Side-chain recognition in a minibinder against ferredoxin–NADP reductase

A phenylalanine on an accessible strand marked the binding site on the target, ferredoxin–NADP reductase from Oenococcus oeni. Variants of a 93-residue minibinder were ranked against this surface. All structures and outcomes came from computation, and none was measured in an experiment.

Target sequence: MDNEIFDIAIIGAGPAGLFAQFYAGLRELKTALIEATPRIGGQITALYPEKTILDVAGFLGISGRDLVNELKLQTDLVDSKTFLNSEVTNLKKIASHFEIEINHHASFLAKSVIIASGNGSFSPRKIDVPGSSEAEQSGMLTYLLPGLSEVADKDFAVVGGGNTAVDYAVELIDHDCHVSLIHRRDNFRAMESSVTKLKNSRRTNFLTPMKITGLSPKKEKLEIELQSVPDGAVKRVSVDRLIGGFGFTASSRTINQWEEFPEQFNQGFLTNEAQMTSIAGIFAIGDASIYPGKSDLIATAFGEAPTAINQAVNYFDPDRGGPQHSTSLNKKEVFKHDRIKSRYNS

Starting binder sequence: MEVVIRVEIRQNGREKEYFNFVDSPEELRLQLETLLELLEWDNPEEVEIRVRADDPELAREILERLREILRNLGFRNVRIEVRGNEITLRAER

Backbone model:
């Protein structure tokens, strides 16, 4: 690691953390955005990237994926440093700074910390059959929908019996894919309207009641070995990709092992009106925070992020002065951004 | 196995940096896919990638995959510098 001292370490790259990173950049702060998983977007990316969110101000409906994309696009206006696949395994006070330990051996320093990790990280429930590791390594087995812009006429298999699997299948047929839906039972535990839509679609092939017994990635296709649940008959199908739709579980958490571990209530860090936790210089926003009257909404988190950033500055650098209005940003680089240029020409 | 992949992007007078930590060969593929997605999204004019790896043969494998990723994204003038166990790729388009 460089010998860099950050102004703020932001733990978690969900919507709250992403917006905090952007806002801190508008204040010309040096931040580290730290995300335990390989991807930004938090719960949205992990759980519901394709679902429409209705209650984010300024959007007349927006998919989770598009919301994350818009938040990421904002960071083009500022300098940013993002640490991926980086679990904060310890947080320790050292003099006037915090030492943030990453993955049990790397560390760096920050003057303040914002916890934006939600209620924890989520991992998909994974298929464990012969060949599943090779299939996942090849990219032919995944647990989230791919980008949907170039998937038309591809053959997908989706495995699972709940809303996750059914929602994946619906999205795929809506984008002109062919979908084999695999489940151990004929009945699905999902919204009836969605199941009916799948049953009425010529693009859906129901492979039920069946279970997957093996996966074999070939050069261009994934071969799936299936076994009929009632009689054990074996069937093989070949698809471009298999998506596991078994839902998600909470990952193991090391937060409660931190040397600086703020007071919690109902799995959230208690904060005051400044978003400060029980530990001076550590703040919490989004689903990671709790206080009287809290609503666990993205809109609420977007208000909390500027408060926490400005109060962190007041904590470590009270002489810096208050926040500037965003309309006073006067750098030519801002007006070179493609989206901003596009608005000038429309 | 310990691999750190540092990506520095400059665009519109701003600098973005991504740090990826890889602890296993299984994670390497996922990290390279994630890196491709980030590069496609950011659509940068310049990129610098630094790879630090314990194993020189692994570092060469990662270098080859990164070179392919950059070529597929339309980058030209890929320059490579090796210092010990750290490899730096610089590319422009």
């Amino acid at each position: 690691m460089d010998n860099e001292i950050f102004d703020i370490a932001i733990i978690g790259a969900g919507p709250a953390g992403l917006f905090a990173q952007f806002y801190a950049g508008l204040r010309e702060l040096k931040t580290a955005l730290i995300e335990a998983t390989p991807r930004i977007g938090g719960q949205i990316t992990a759980l519901y990237p394709e679902k429409t969110i209705l209650d984010v101000a300024g959007f007349l409906g927006i998919s989770g994926r598009d919301l994350v994309n818009e938040l990421k696009l904002q960071t083009d206006l500022v300098d940013s440093k993002t640490f991926l696949n980086s679990e904060v395994t310890n947080l320790k006070k050292i003099a006037s700074h915090f030492e943030i330990e990453i993955n049990h051996h790397a560390s760096f320093l920050a003057k303040s910390v914002i916890i934006a990790s939600g209620n924890g990280s989520f991992s998909p429930r994974k298929i464990d059959v012969p060949g599943s590791s090779e299939a996942e390594q090849s990219g032919m087995l995944t647990y989230l929908l791919p980008g949907l812009s170039e998937v038309a006429d591809k053959d997908f298999a989706v495995v699972g019996g709940g809303n996750t699997a059914v929602d994946y299948a619906v999205e795929l047929i809506d984008h002109d894919c062919h979908v084999s839906l695999i489940h151990r039972r004929d009945n699905f535990r999902a919204m009836e309207s969605s199941v009916t839509k799948l049953k009425n679609s010529r693009r859906t092939n129901f492979l039920t009641p069946m279970k997957i017994t093996g996966l074999s990635p070939k050069k261009e296709k994934l071969e799936i070995e299936l076994q009929s649940v009632p009689d054990g008959a074996v069937k093989r199908v070949s698809v471009d990709r298999l998506i596991g739709g078994f839902g998600f579980t909470a990952s193991s958490r090391t937060i409660n092992q931190w040397e600086e571990f703020p007071e919690q209530f109902n799995q959230g860090f208690l904060t005051n009106e400044a978003q400060m936790t029980s530990i001076a210089g550590i703040f919490a926003i989004g689903d990671a925070s709790i206080y009287p009257g809290k609503s666990d909404l993205i809109a609420t988190a977007f208000g909390e992020a500027p408060t926490a950033i400005n109060q962190a500055v007041n904590y470590f650098d009270p002489d810096r002065g208050g926040p500037q209005h965003s309309t006073s940003l006067n750098k030519k680089e801002v007006f070179k951004h493609d989206r901003i240029k596009s608005r000038y020409n429309s | 196995m310990e691999v750190v992949i540092r990506v520095e992007i400059r665009q519109n007078g701003r600098e973005k940096e991504y740090f990826n930590f890889v602890d296993s060969p299984e994670e390497l593929r996922l990290q390279l896919e994630t890196l491709l997605e980030l590069l496609e999204w950011d659509n940068p004019e310049e990129v610098e990638i630094r790879v630090r790896a314990d194993d020189p043969e692994l570092a060469r494998e990662i270098l080859e995959r990164l070179r392919e990723i950059l070529r597929n994204l339309g980058f030209r003038n890929v320059r490579i510098e090796v210092r010990g166990n750290e490899i730096t790729l610089r590319a422009e388009r």

The binder's second strand paired with the backbone of target Ser80, Thr82 and Leu84, placing binder Phe19 and Phe21 against that phenylalanine, Phe83. Its first helix lay across target Pro38, Arg39 and Lys72. Each variant was made from, and compared with, the working design, meaning the highest-ranked sequence up to that point.

1. F21N with Q31H was predicted to diminish binding. On the pairing strand, Asn21 gave up the phenylalanine's contacts with target Met1 and Phe83 and added hydrogen bonds to Ser86 and the Leu84 backbone. In the first helix, His31 touched target Pro38 and Asn85 as glutamine had. Lost nonpolar contact was a plausible cause, although neither replacement was tested alone. Both were dropped.

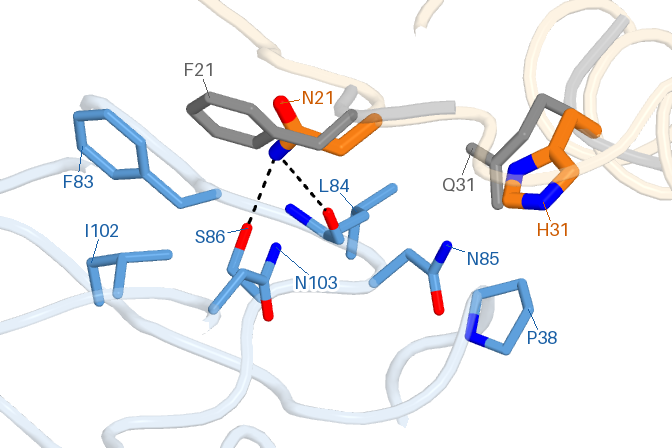
F21N and Q31H near target Pro38, Phe83 and Asn85, with old side chains gray, new ones orange and target residues blue. Dashes in these pictures mark polar contacts in a single prediction; the text counts only contacts that most of the models share.

2. The variant carrying Q11M and F21Y was expected to be a weaker binder. Met11, on the first strand, gained contact with target Asp76. Tyr21 kept target Met1 and reached Ile102, but lost Phe83 and its backbone hydrogen bond to Asn85. The added hydroxyl may have displaced the ring. The working design stayed unchanged.

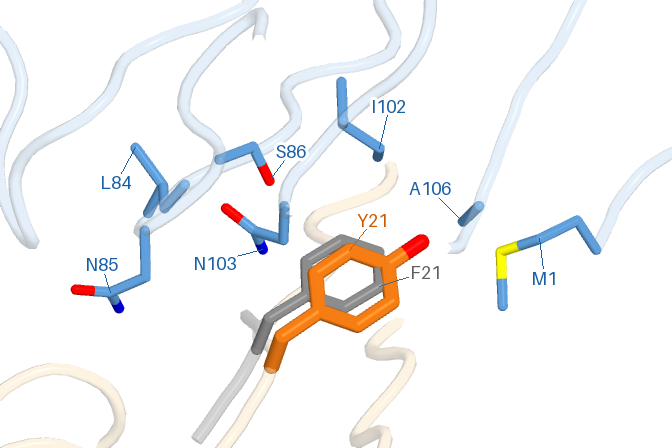
F21Y beside target Met1, Asn85 and Ile102.

3. Together, Q11K, E15K and N72E were predicted to boost binding. Lys11 formed a salt bridge with target Asp76, where glutamine had lacked a stable partner. Lys15 preserved the backbone hydrogen bonds to target Asp79 and Ser80, while binder position 72, in the second helix, made no lasting contact before or after. Positive charge probably suited this acidic stretch of the target. All three replacements were kept.

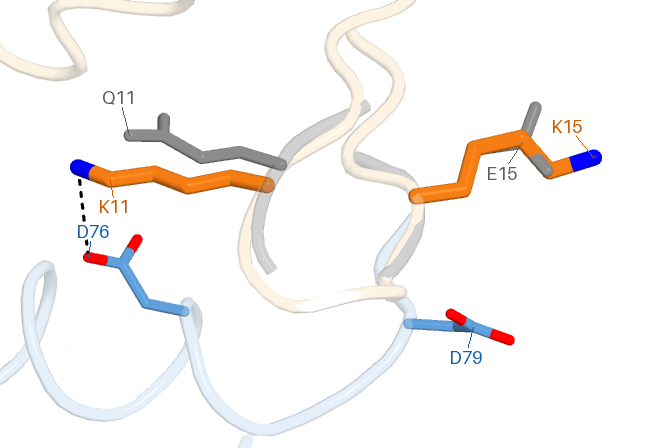
E15K and Q11K with target Asp76 and Asp79.

4. Combining K15E, Y18S and E72N gave what was expected to be a far weaker binder. It could not be placed reliably on the target, so its contacts were unknown. Because positions 15 and 72 merely returned to their starting residues, suspicion fell on removing the Tyr18 ring, which had rested against target Thr82. The variant was set aside.

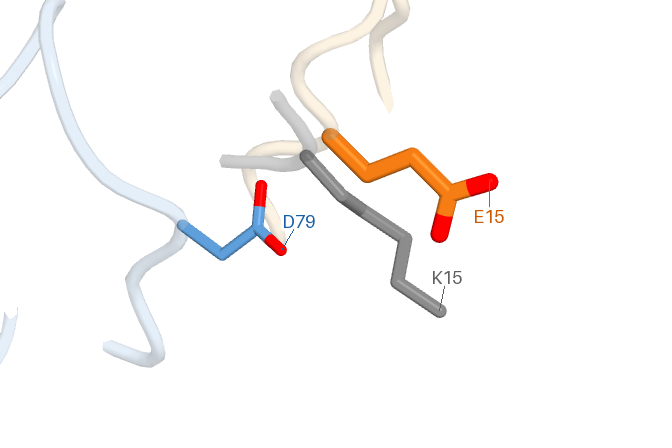
K15E shown with target Asp79.

5. E17Q and F19L, both on the pairing strand, were predicted to diminish binding. Their backbone hydrogen bonds survived, but neutral Gln17 lost the salt bridge to target Lys81, and Leu19 touched Phe83 without reaching Lys81 as the ring had. The binder also shifted, separating its Lys11 from target Asp76. Backbone pairing apparently needed support from the side chains, and neither replacement was retained.

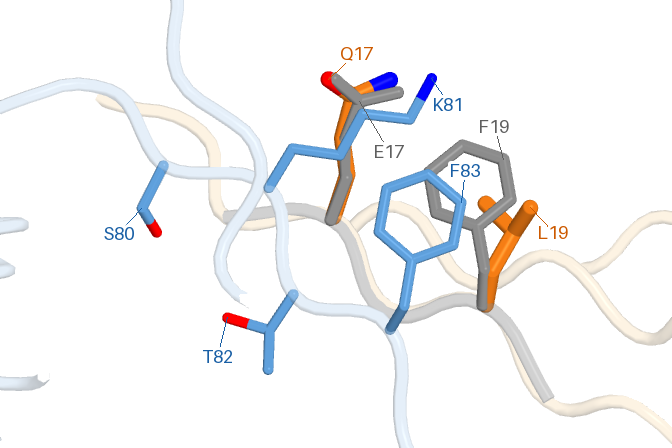
F19L and E17Q near target Lys81 and Phe83, with the old binder laid onto the new pose.

6. A stronger binder was expected from R14Y with N20M. Tyr14 surrendered arginine's salt bridge to target Glu28 and hydrogen bond to the Leu77 backbone, but stayed against Leu77 and Val78 and added Glu333. Met20 met target Leu84, as asparagine had. Both new side chains plausibly offered these aliphatic neighbours a better nonpolar surface. The pair entered the working design.

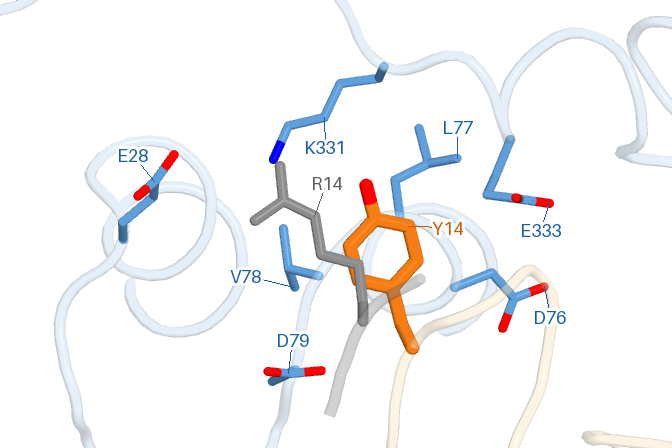
R14Y among target Glu28, Leu77, Val78 and Glu333.

7. In the first helix, T34M and D42E were predicted to boost binding. Threonine had touched only target Arg39, whereas the longer Met34 also covered Pro38. Glu42 remained near the like charge of target Asp76 and, in this model, lacked aspartate's salt bridge to Lys72. Methionine's fit against the proline ring therefore seemed the likelier benefit. Both were carried forward.

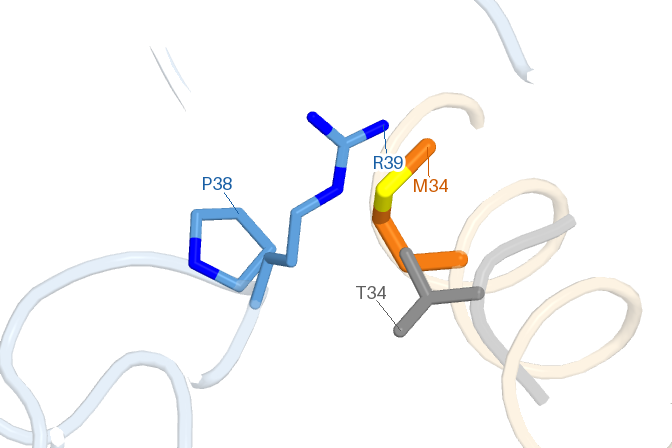
T34M beside target Pro38 and Arg39.

8. With Q31E and M34Q, the design was expected to bind more weakly. Gln31 had lain against target Pro38 and hydrogen-bonded to its backbone, while Glu31, whose side chain cannot donate such a bond, turned to Asn85. Gln34 kept Pro38 but lost Arg39. The binder moved, and its Phe21 left target Phe83, suggesting that changes in the helix could unsettle the strand. Neither was kept.

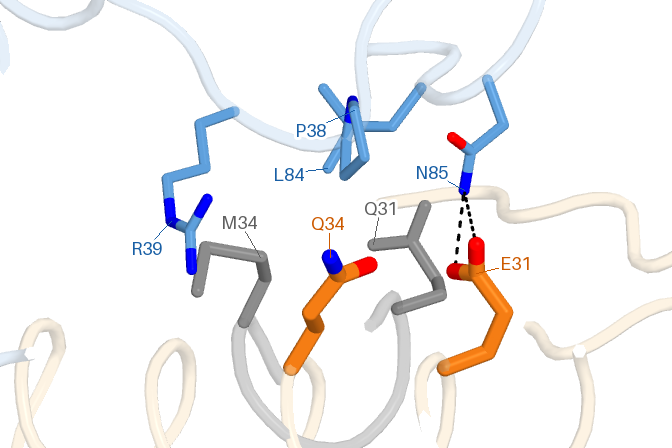
M34Q and Q31E near target Pro38, Arg39 and Asn85.

9. K16N plus Q31F was predicted to diminish binding. Asn16 exchanged lysine's salt bridge with target Asp76 for hydrogen bonds to Ser80 and the backbone of Thr75 and Val78. Phe31 lay against target Leu84 instead of Pro38. As the binder repositioned, its Lys11 also lost the Asp76 salt bridge. Either lost charge pairing or the bulky ring could have been responsible, and the working design stood.

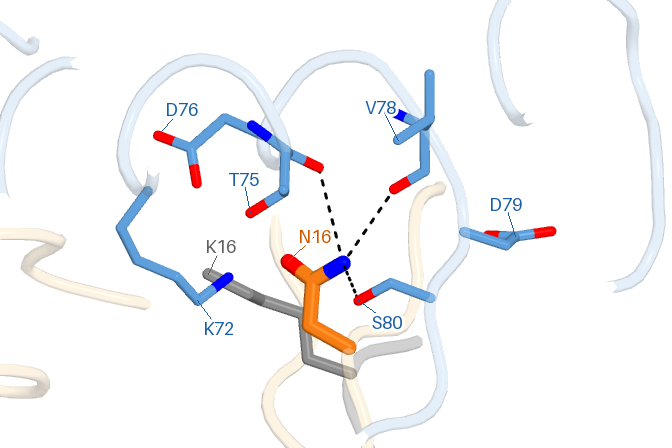
K16N with target Thr75, Asp76, Val78 and Ser80.

10. E26Y and W41S left predicted binding about the same. In the first helix, Tyr26 traded target Gln137 for Gly139 and Thr142. Ser41 offered a hydrogen bond to target Lys72 in place of tryptophan's contact with Asn69 and Lys72. The large ring may have been dispensable, or the two effects may have cancelled. The pair was not adopted.

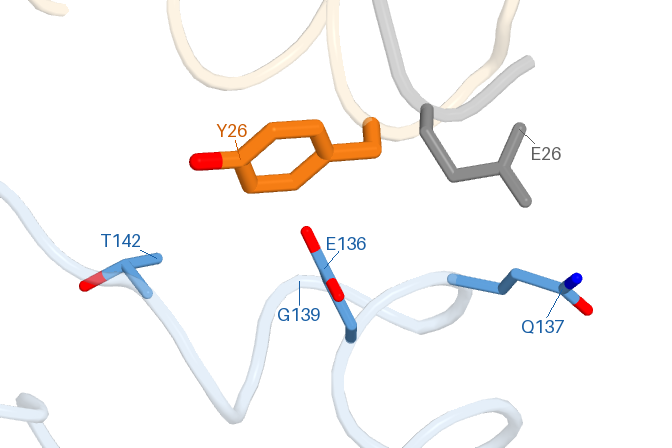
E26Y near target Gln137, Gly139 and Thr142.

11. F19Y together with Q31I was predicted to boost binding slightly. Tyr19 preserved the strand pairing and contact with target Phe83, though no longer with Lys81. Ile31 gave up the hydrogen bond to the target's Pro38 backbone and nestled against Pro38 and Asn85. A compact nonpolar side chain may have suited that spot, but the contacts did not clearly explain the small gain. Both joined the working design.

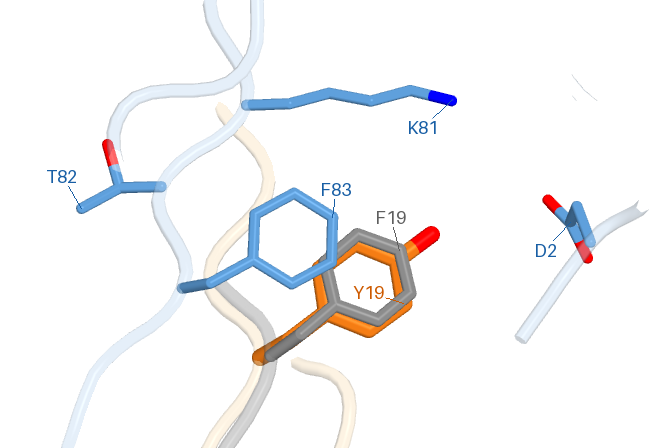
F19Y beside target Lys81, Thr82 and Phe83.

12. The single replacement N12T was expected to make little difference to binding. In the loop before the pairing strand, Thr12 kept contact with target Glu333, added Lys336 and His337, and hydrogen-bonded to the Asp76 backbone. Losses elsewhere, including binder Met34's contact with target Pro38, may have offset these additions. Asn12 remained.

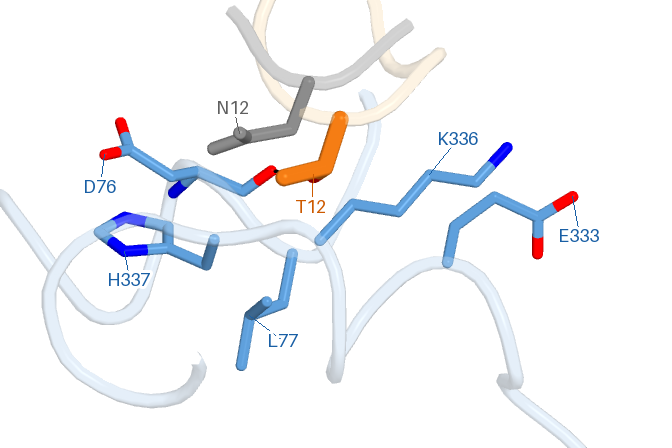
N12T among target Asp76, Glu333, Lys336 and His337.

13. Predicted binding was essentially unchanged by I31T and E72S. Thr31 replaced isoleucine's close fit against target Pro38 and Asn85 with a hydrogen bond to Asn85. Binder Ser72 hydrogen-bonded to target Glu150, where glutamate had found no steady partner. The new polar contacts seemingly only balanced what was lost, and the working design was retained.

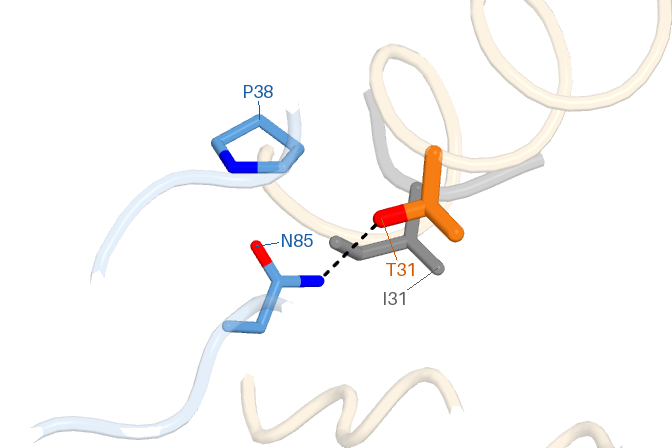
I31T with target Pro38 and Asn85.

14. K16S, Y19L and M20L were predicted to diminish binding greatly. The short Ser16 hydrogen-bonded to target Ser80 but lost lysine's contacts with Thr75 and salt bridge to Asp76. Leu19 kept the backbone pairing and touched target Lys81 and Phe83, and Leu20 still met Leu84. Losing both the lysine and the aromatic ring was a reasonable explanation, consistent with variants 9 and 5. All three were rejected.

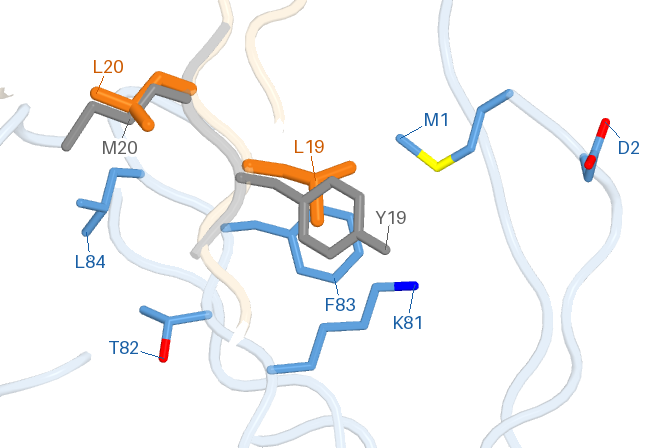
Y19L and M20L along target Lys81, Thr82, Phe83 and Leu84.

Variant 11 ranked highest overall and was expected to be a far stronger binder than the start. It carried Q11K, R14Y, E15K, F19Y, N20M, Q31I, T34M, D42E and N72E.

Final binder sequence: MEVVIRVEIRKNGYKKEYYMFVDSPEELRLILEMLLELLEWENPEEVEIRVRADDPELAREILERLREILRELGFRNVRIEVRGNEITLRAER

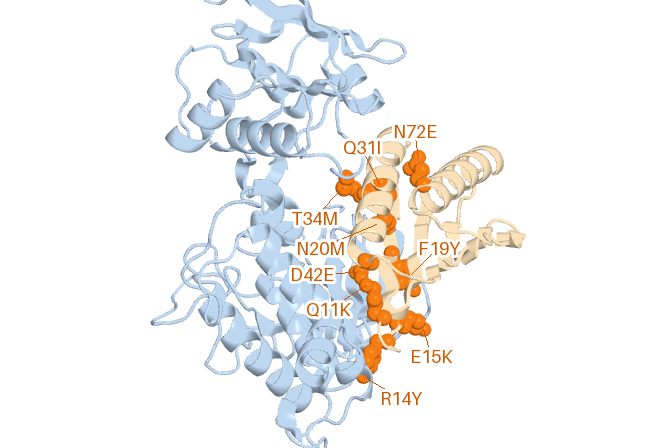
The whole final complex, with the target pale blue, the binder pale orange and side chains that differ from the start as orange spheres.

The predictions favored a binder strand paired with the target from Ser80 to Leu84 and furnished with aromatic and nonpolar side chains. These were Phe21 and an aromatic residue at 19 against target Phe83, Tyr18 against Thr82, Met20 against Leu84, and Tyr14 against Leu77 and Val78. They also favored complementary charge, with binder lysines at 11, 15 and 16 near target Asp76 and Asp79, and binder Glu17 near target Lys81. In the binder's first helix, Met34 suited target Pro38 and Arg39, while position 31 accommodated isoleucine, threonine or glutamine.

Variants predicted to bind more weakly carried short polar residues at 16 or 18, leucine at 19, asparagine or tyrosine at 21, or histidine, glutamate or phenylalanine at 31. Those choices appeared best avoided, with the caution that each had been tested only alongside other replacements.